# Stepwise redesign of a nanobody against a HicB family antitoxin

The target is a type II toxin-antitoxin system HicB family antitoxin from Bacteria.

Target sequence: MEHTNLHRYSRHVYFDEEDGGFVALCTEFPHLSAFGATREAALDELEVVLGGAVEVFREEGWPLPEPATAPEPEALPSGKFQVRLPRSLHGQLTARAKQEGVSQNTLVIALVAAGLAGHPTHPAESGVVSTGR

Starting nanobody, numbered sequentially along the chain: QVQLVETGGGSVQAGDSLTLSCAASERLRFLNFMGWYRQVPGKEREPVAALNIVRGRTNYADSVEGRFTISRDNAKNTMYLRMSSLKPEDTAVYYCAAESMFPPGGGYTYWGQGTQVTVSS

Nothing here was tested at the bench: the structures and the effects on binding are all computed predictions.

## 1. F30W and R55D

The first template was the starting design, and two swaps were made in it together: F30W in CDR1 and R55D in CDR2. The double variant ranked far lower than the template, which was kept. In the template, the binder's F30 lay against V48, V49 and G52 of the target, while its R55 formed salt bridges with the target's D16 and D19 and also rested against D19 and F35. With both swaps in place, the model could not settle on a reliable placement for either new side chain. R55D probably did harm, since it replaced a positive charge with a negative one beside two target acids, but the pair was not separated here.

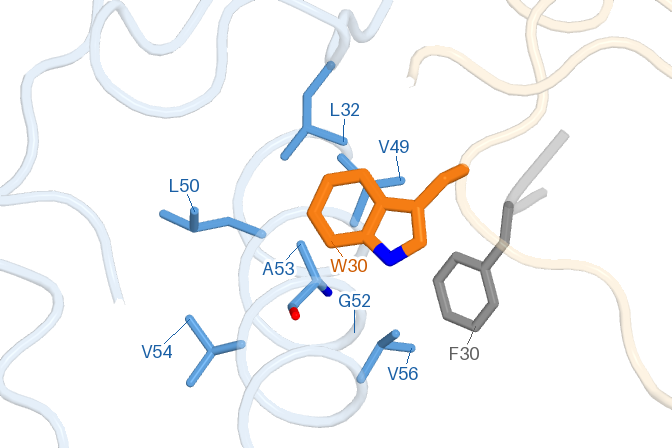
Close-up of F30W, with the variant laid onto the earlier design's pose, near target residues V49, G52 and V56; the old side chain is gray, the new one orange and the target's residues blue. Only one of the repeated predictions is pictured each time, with dashes for its possible hydrogen bonds; the description keeps to bonds found in a majority of the models.

## 2. F30I

This step made a single swap in CDR1 of the same template, F30I. It gave a poorer predicted binder, and the template did not change. The phenylalanine had covered V48, V49 and G52 on the target, a small and mostly nonpolar patch. Isoleucine is nonpolar too, but it is smaller and has no aromatic ring, and its position against the target was not predicted with any confidence. The likely reason for the drop is the loss of the broad, flat ring from this patch.

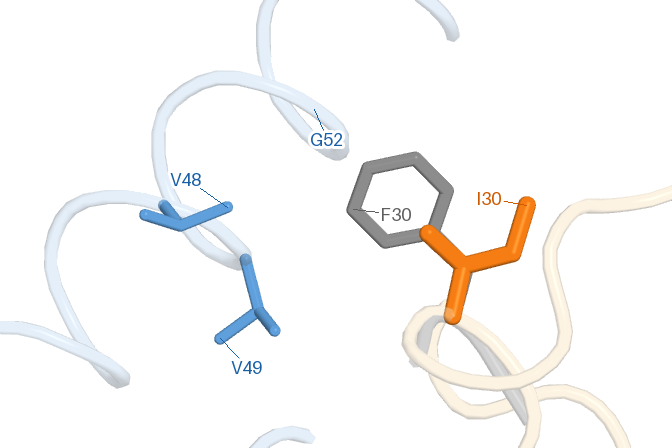
Close-up of F30I, with the variant laid onto the earlier design's pose, near target residues V48, V49 and G52.

## 3. F102I

The swap was F102I, in CDR3. It ranked about level with the template, so the starting design stayed in place. F102 had touched the target's L32, G52, A53 and V56. The isoleucine kept A53 and V56 but lost L32 and G52, and the binder settled into a somewhat different pose. Both side chains are nonpolar and suit a nonpolar surface, which may be why the smaller one cost so little in the prediction despite its shorter list of contacts.

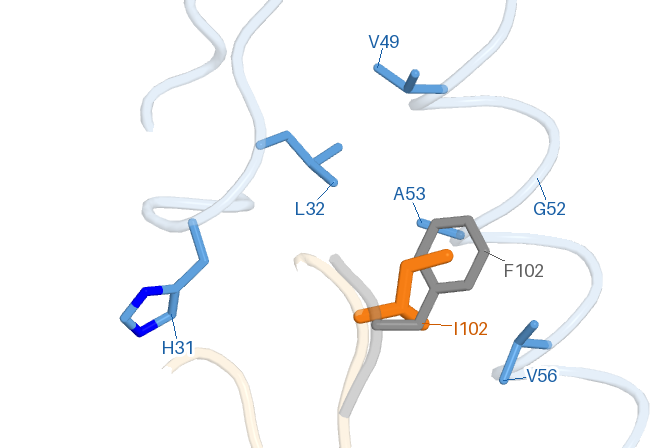
Close-up of F102I near target residues L32, G52, A53 and V56.

## 4. R29N and F102D

Two swaps were combined, R29N in CDR1 and F102D in CDR3. Together they were predicted to impair binding severely, and the template was retained. R29 had paired its positive charge with the target's E45 and had also lain along V48. F102 had filled the nonpolar area formed by the target's L32, G52, A53 and V56. Neither replacement received a trustworthy position in the model. Asparagine carries no charge to offer E45, and aspartate brings a charge to a greasy surface, so either swap could plausibly have hurt. The step does not show how much each contributed.

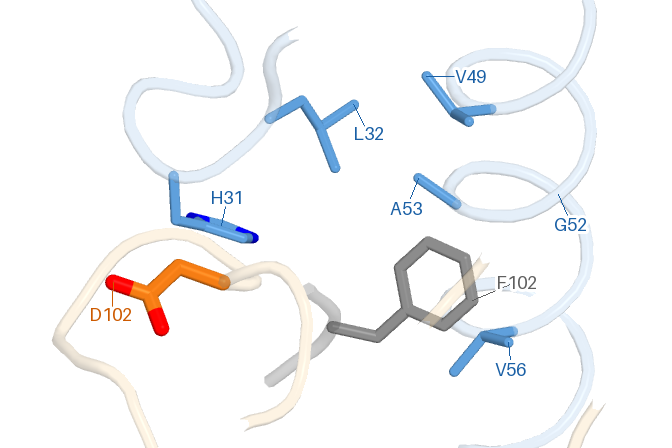
Close-up of F102D, with the variant laid onto the earlier design's pose, near target residues L32, G52, A53 and V56.

## 5. F30W, A50I and P103R

Three swaps were made at once: F30W in CDR1, A50I in CDR2 and P103R in CDR3. The triple variant ranked higher than the starting design and became the new template, carrying all three forward. W30 held the same target residues as F30 had, V48, V49 and G52, so an aromatic side chain still covered that patch. The other two positions lost contacts of their own. A50 had rested on the target's V128, whereas I50 came only marginally near Q99; P103 had touched H31, F57 and W62, whereas R103 made slight contact with H31 and W62 alone.

The binder also moved as a whole. Its N52 side chain gained a hydrogen bond to the backbone of the target's E100 and a contact with G101, and F102 reached V49. These gains may account for the better prediction, but no single swap can be given the credit.

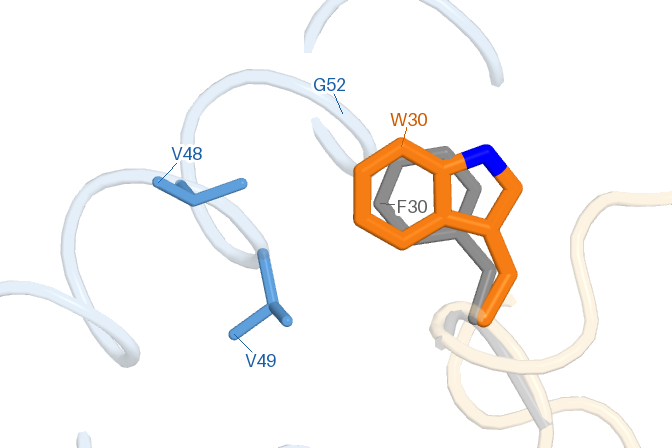
Close-up of F30W, with the old binder laid onto the new pose, near target residues V48, V49 and G52.

## 6. F102Q

One swap was made in CDR3 of the new template, F102Q. The variant fell far below the template, which stayed as it was. F102 was now in contact with five target residues: L32, V49, G52, A53 and V56. Glutamine could not be placed there with confidence. It is polar, and the surface facing position 102 offers mostly nonpolar side chains, so a mismatch in polarity is the probable cause.

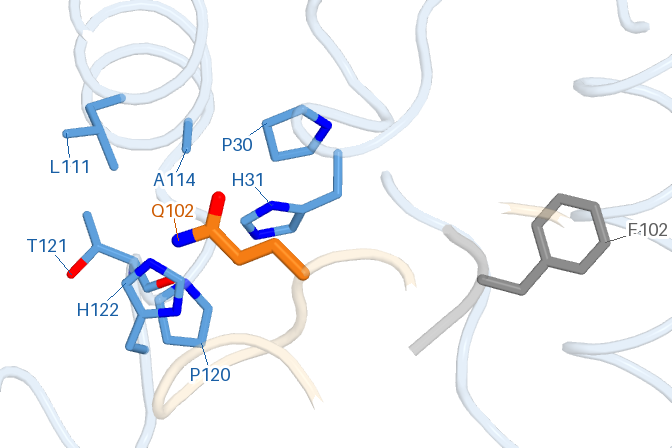
Close-up of F102Q, with the variant laid onto the earlier design's pose, near target residues P30, H31 and L111.

## 7. I50A and F102I

Two swaps were paired, I50A in CDR2 and F102I in CDR3; the first restored the residue of the starting design. The result was a better predicted binder, and both swaps passed into the template. A50 had no lasting contact with the target, though I50 had offered little more. I102 kept G52, A53 and V56 and gave up L32 and V49.

The larger changes lay elsewhere, as the pose moved again. The binder's R103 now formed a salt bridge with the target's E60 and lay against V56. In exchange, N52 lost its contacts with E100 and G101, and the backbone of G105 lost a hydrogen bond to H31. The new pairing of opposite charges at E60 is a reasonable explanation for the gain, although the two swaps were not tested apart in this template.

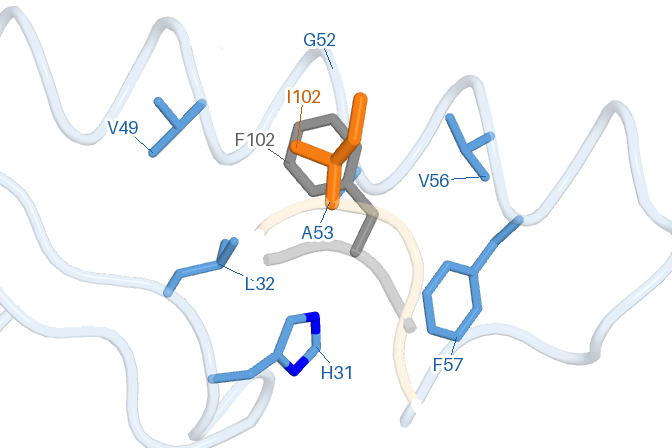
Close-up of F102I near target residues G52, A53 and V56.

## 8. V54L and I102L

The swaps were V54L in CDR2 and I102L in CDR3. Binding was predicted to be much weaker, and neither swap was kept. The contacts at the two positions would not have suggested this. L54 held the target's A34, as V54 had, and added F35. L102 held G52, A53 and V56, added V49, and made a backbone hydrogen bond to H31. The one recorded loss was between the binder's M101 and the target's L32, in a pose that had moved. That loss seems too small to explain so large a drop, and the cause remains open.

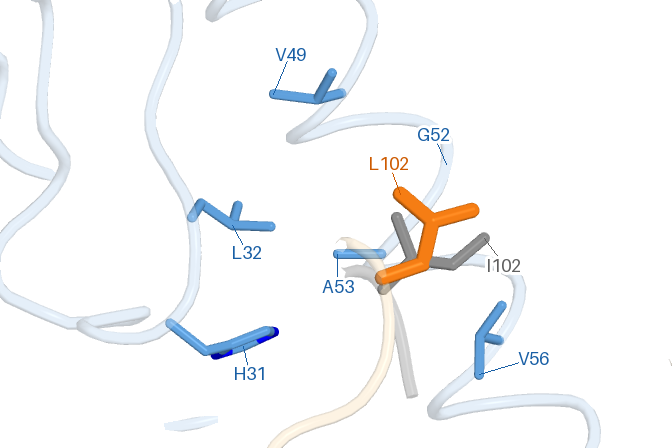
Close-up of I102L near target residues H31, V49, G52, A53 and V56.

## 9. M101I and P104N

Two CDR3 swaps were made together, M101I and P104N. The variant ranked far lower, and the template was left alone. M101 had touched the target's L32, S33 and V49, but I101 kept only L32. P104 had lain against H31, F57 and W62, and N104 was left with a faint contact to W62. Both positions therefore lost ground. Trading a nonpolar proline for a polar asparagine beside F57 and W62 may have contributed, but the step cannot divide the damage between the two.

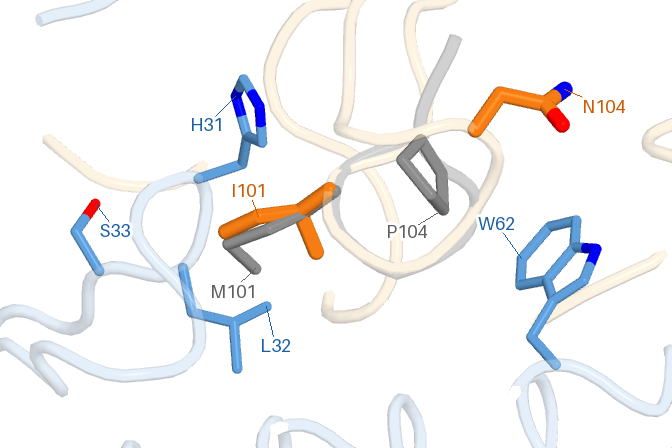
Close-up of M101I and P104N, with the old binder laid onto the new pose, near target residues H31, L32, S33 and W62.

## 10. I102F and R103P

Neighboring CDR3 positions were changed together, I102F and R103P, which put back the starting residues at both. The outcome was a far poorer predicted binder, and the template kept I102 and R103. F102 held G52, A53 and V56 on the target and regained L32, so contact at that position grew. R103, however, had been bound to the target's E60 by a salt bridge and had lain against V56; P103 touched only H31. The loss of the charge pair with E60 is the likeliest reason, though I102F was not tested separately here.

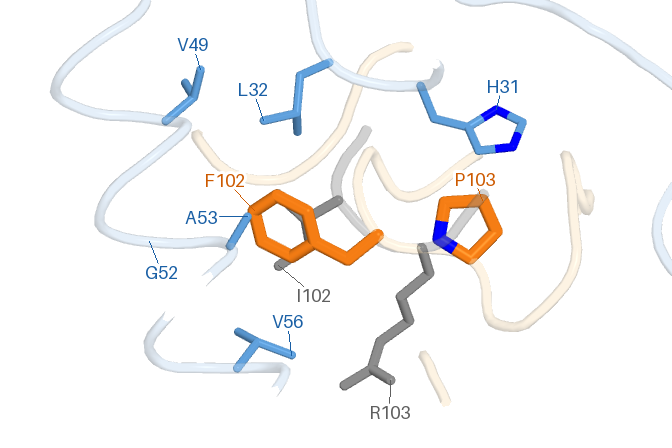
Close-up of I102F and R103P, with the old binder laid onto the new pose, near target residues H31, L32, G52, A53 and V56.

## 11. M101L

The swap was M101L, in CDR3. It was predicted to improve binding, and L101 joined the template. Leucine kept the contacts with the target's L32 and V49 and dropped the one with S33. Next to it, I102 gained a contact with V49 and a hydrogen bond from its backbone to H31. Leucine is nonpolar and suits L32 and V49, and the gains at I102 may explain the rest of the improvement.

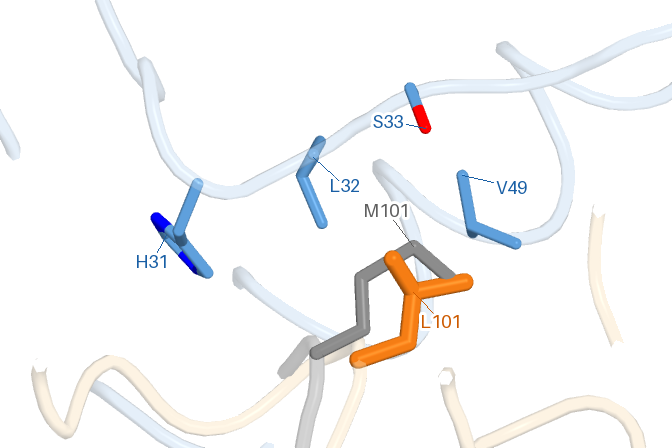
Close-up of M101L near target residues L32, S33 and V49.

## 12. R57L

A single CDR2 swap was made, R57L. The variant ranked lower than the template, and R57 was kept. This arginine had formed salt bridges with the target's E18 and D19 and had rested against E18. Leucine kept no more than a marginal contact with D19, and the pose moved. An uncharged side chain cannot pair with two acids, which is probably why the prediction worsened.

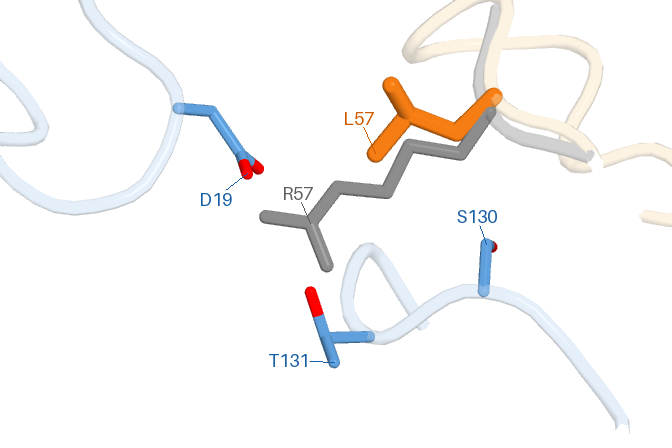
Close-up of R57L, with the old binder laid onto the new pose, near target residues D19, S130 and T131.

## 13. F33E

The swap was F33E, in CDR1. It gave a better predicted binder, and E33 entered the template. Position 33 had no lasting contact with the target either before or after the change, so its own contacts do not explain the result. The pose did move, and the binder's R103, already paired with the target's E60, now lay against it as well. That may have helped, but the link to E33 is uncertain.

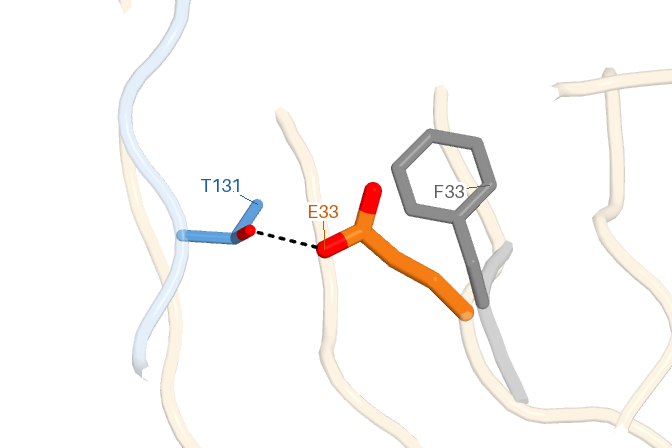
Close-up of F33E, with the old binder laid onto the new pose, near target residue T131.

## 14. I102M

One CDR3 swap was made, I102M. It was predicted to impair binding, and I102 stayed. Methionine touched the same target residues as isoleucine, V49, G52, A53 and V56, and kept the backbone hydrogen bond to H31. The contacts therefore give no reason for the lower rank.

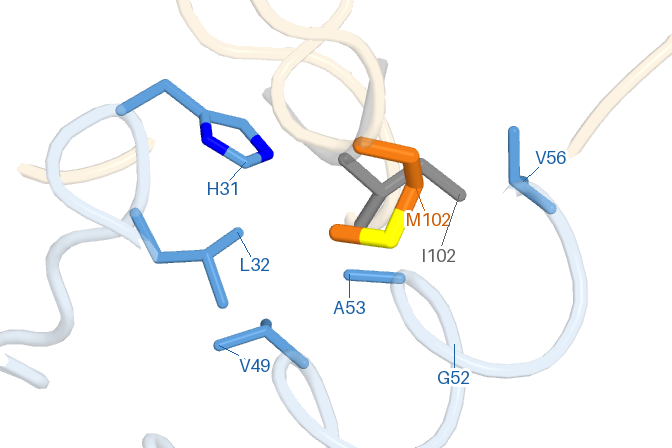
Close-up of I102M near target residues H31, V49, G52, A53 and V56.

## 15. N59L and I102G

Two swaps were combined, N59L in CDR2 and I102G in CDR3. The pair ranked far below the template and was not carried forward. N59 had made no lasting contact with the target, while I102 had sat against V49, G52, A53 and V56. Neither new residue was placed reliably. Glycine has no side chain with which to cover that nonpolar area, so I102G is the more likely culprit, but N59L was never tested alone.

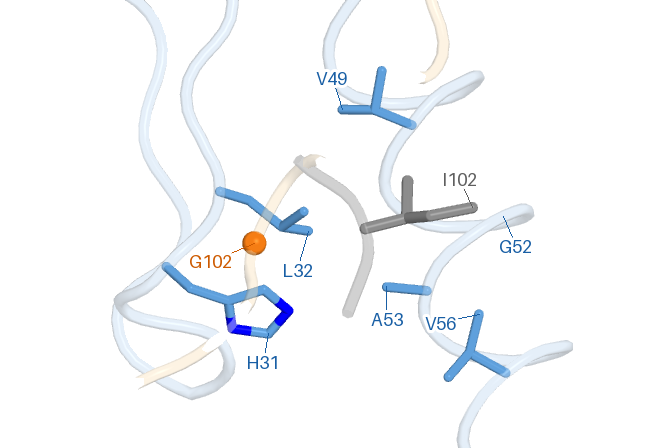
Close-up of I102G, with the variant laid onto the earlier design's pose, near target residues V49, G52, A53 and V56.

## 16. R29L, R55Y and I102L

Three swaps were made together: R29L in CDR1, R55Y in CDR2 and I102L in CDR3. Predicted binding was much poorer, and the template stood. R29 had paired with the target's E45, and R55 with D16 and D19; the replacements are uncharged and cannot form those salt bridges. None of the three new side chains had a dependable position. Losing two positive charges that faced target acids is a likely cause, but the share owed to each swap is unknown.

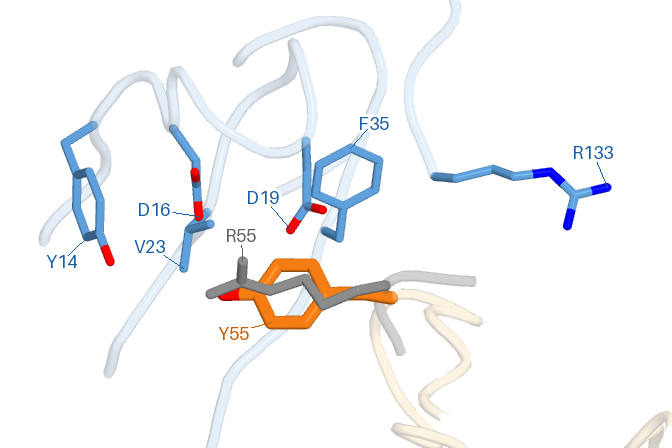
Close-up of R55Y near target residues Y14, D16, D19 and F35.

## The final design

The template left by step 13 was the best design overall, and it ranked far higher than the starting nanobody. It differs from the start by F30W, F33E, M101L, F102I and P103R.

Final sequence: QVQLVETGGGSVQAGDSLTLSCAASERLRWLNEMGWYRQVPGKEREPVAALNIVRGRTNYADSVEGRFTISRDNAKNTMYLRMSSLKPEDTAVYYCAAESLIRPGGGYTYWGQGTQVTVSS

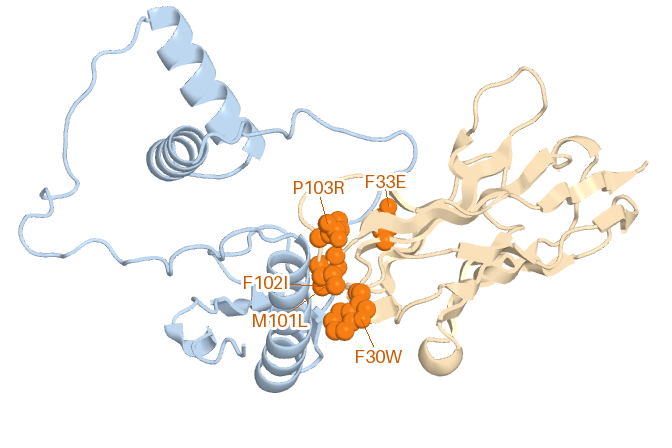
The whole final complex, with the target in pale blue, the binder in pale orange, and the side chains that differ from the start shown as orange spheres.

## What this target wants from a binder

The predictions favor positive charge where the target is acidic. R57 faces E18 and D19, and replacing it alone lowered the rank. R55 faces D16 and D19, and R29 faces E45; both were lost only in combinations, so their individual worth is likely but unproven. R103, which pairs with E60, has similar support.

They also favor nonpolar side chains over the patch between these charges. An aromatic residue suits position 30, against V48, V49 and G52: tryptophan was carried forward within a group, while isoleucine alone did worse. At 101, leucine improved on methionine against L32 and V49. At 102, isoleucine is the best supported choice beside V49, G52, A53 and V56. Phenylalanine was about as good in the starting design, but methionine ranked lower for no visible reason, and leucine appeared only in combinations that failed. Proline at 104, near H31, F57 and W62, is worth keeping.

The clearest thing to avoid is a polar side chain at 102, where glutamine alone was predicted to be very damaging. Acidic or uncharged replacements for the arginines are also poor bets. E33 helped in the prediction without touching the target, so it is a result to keep rather than a rule to generalize.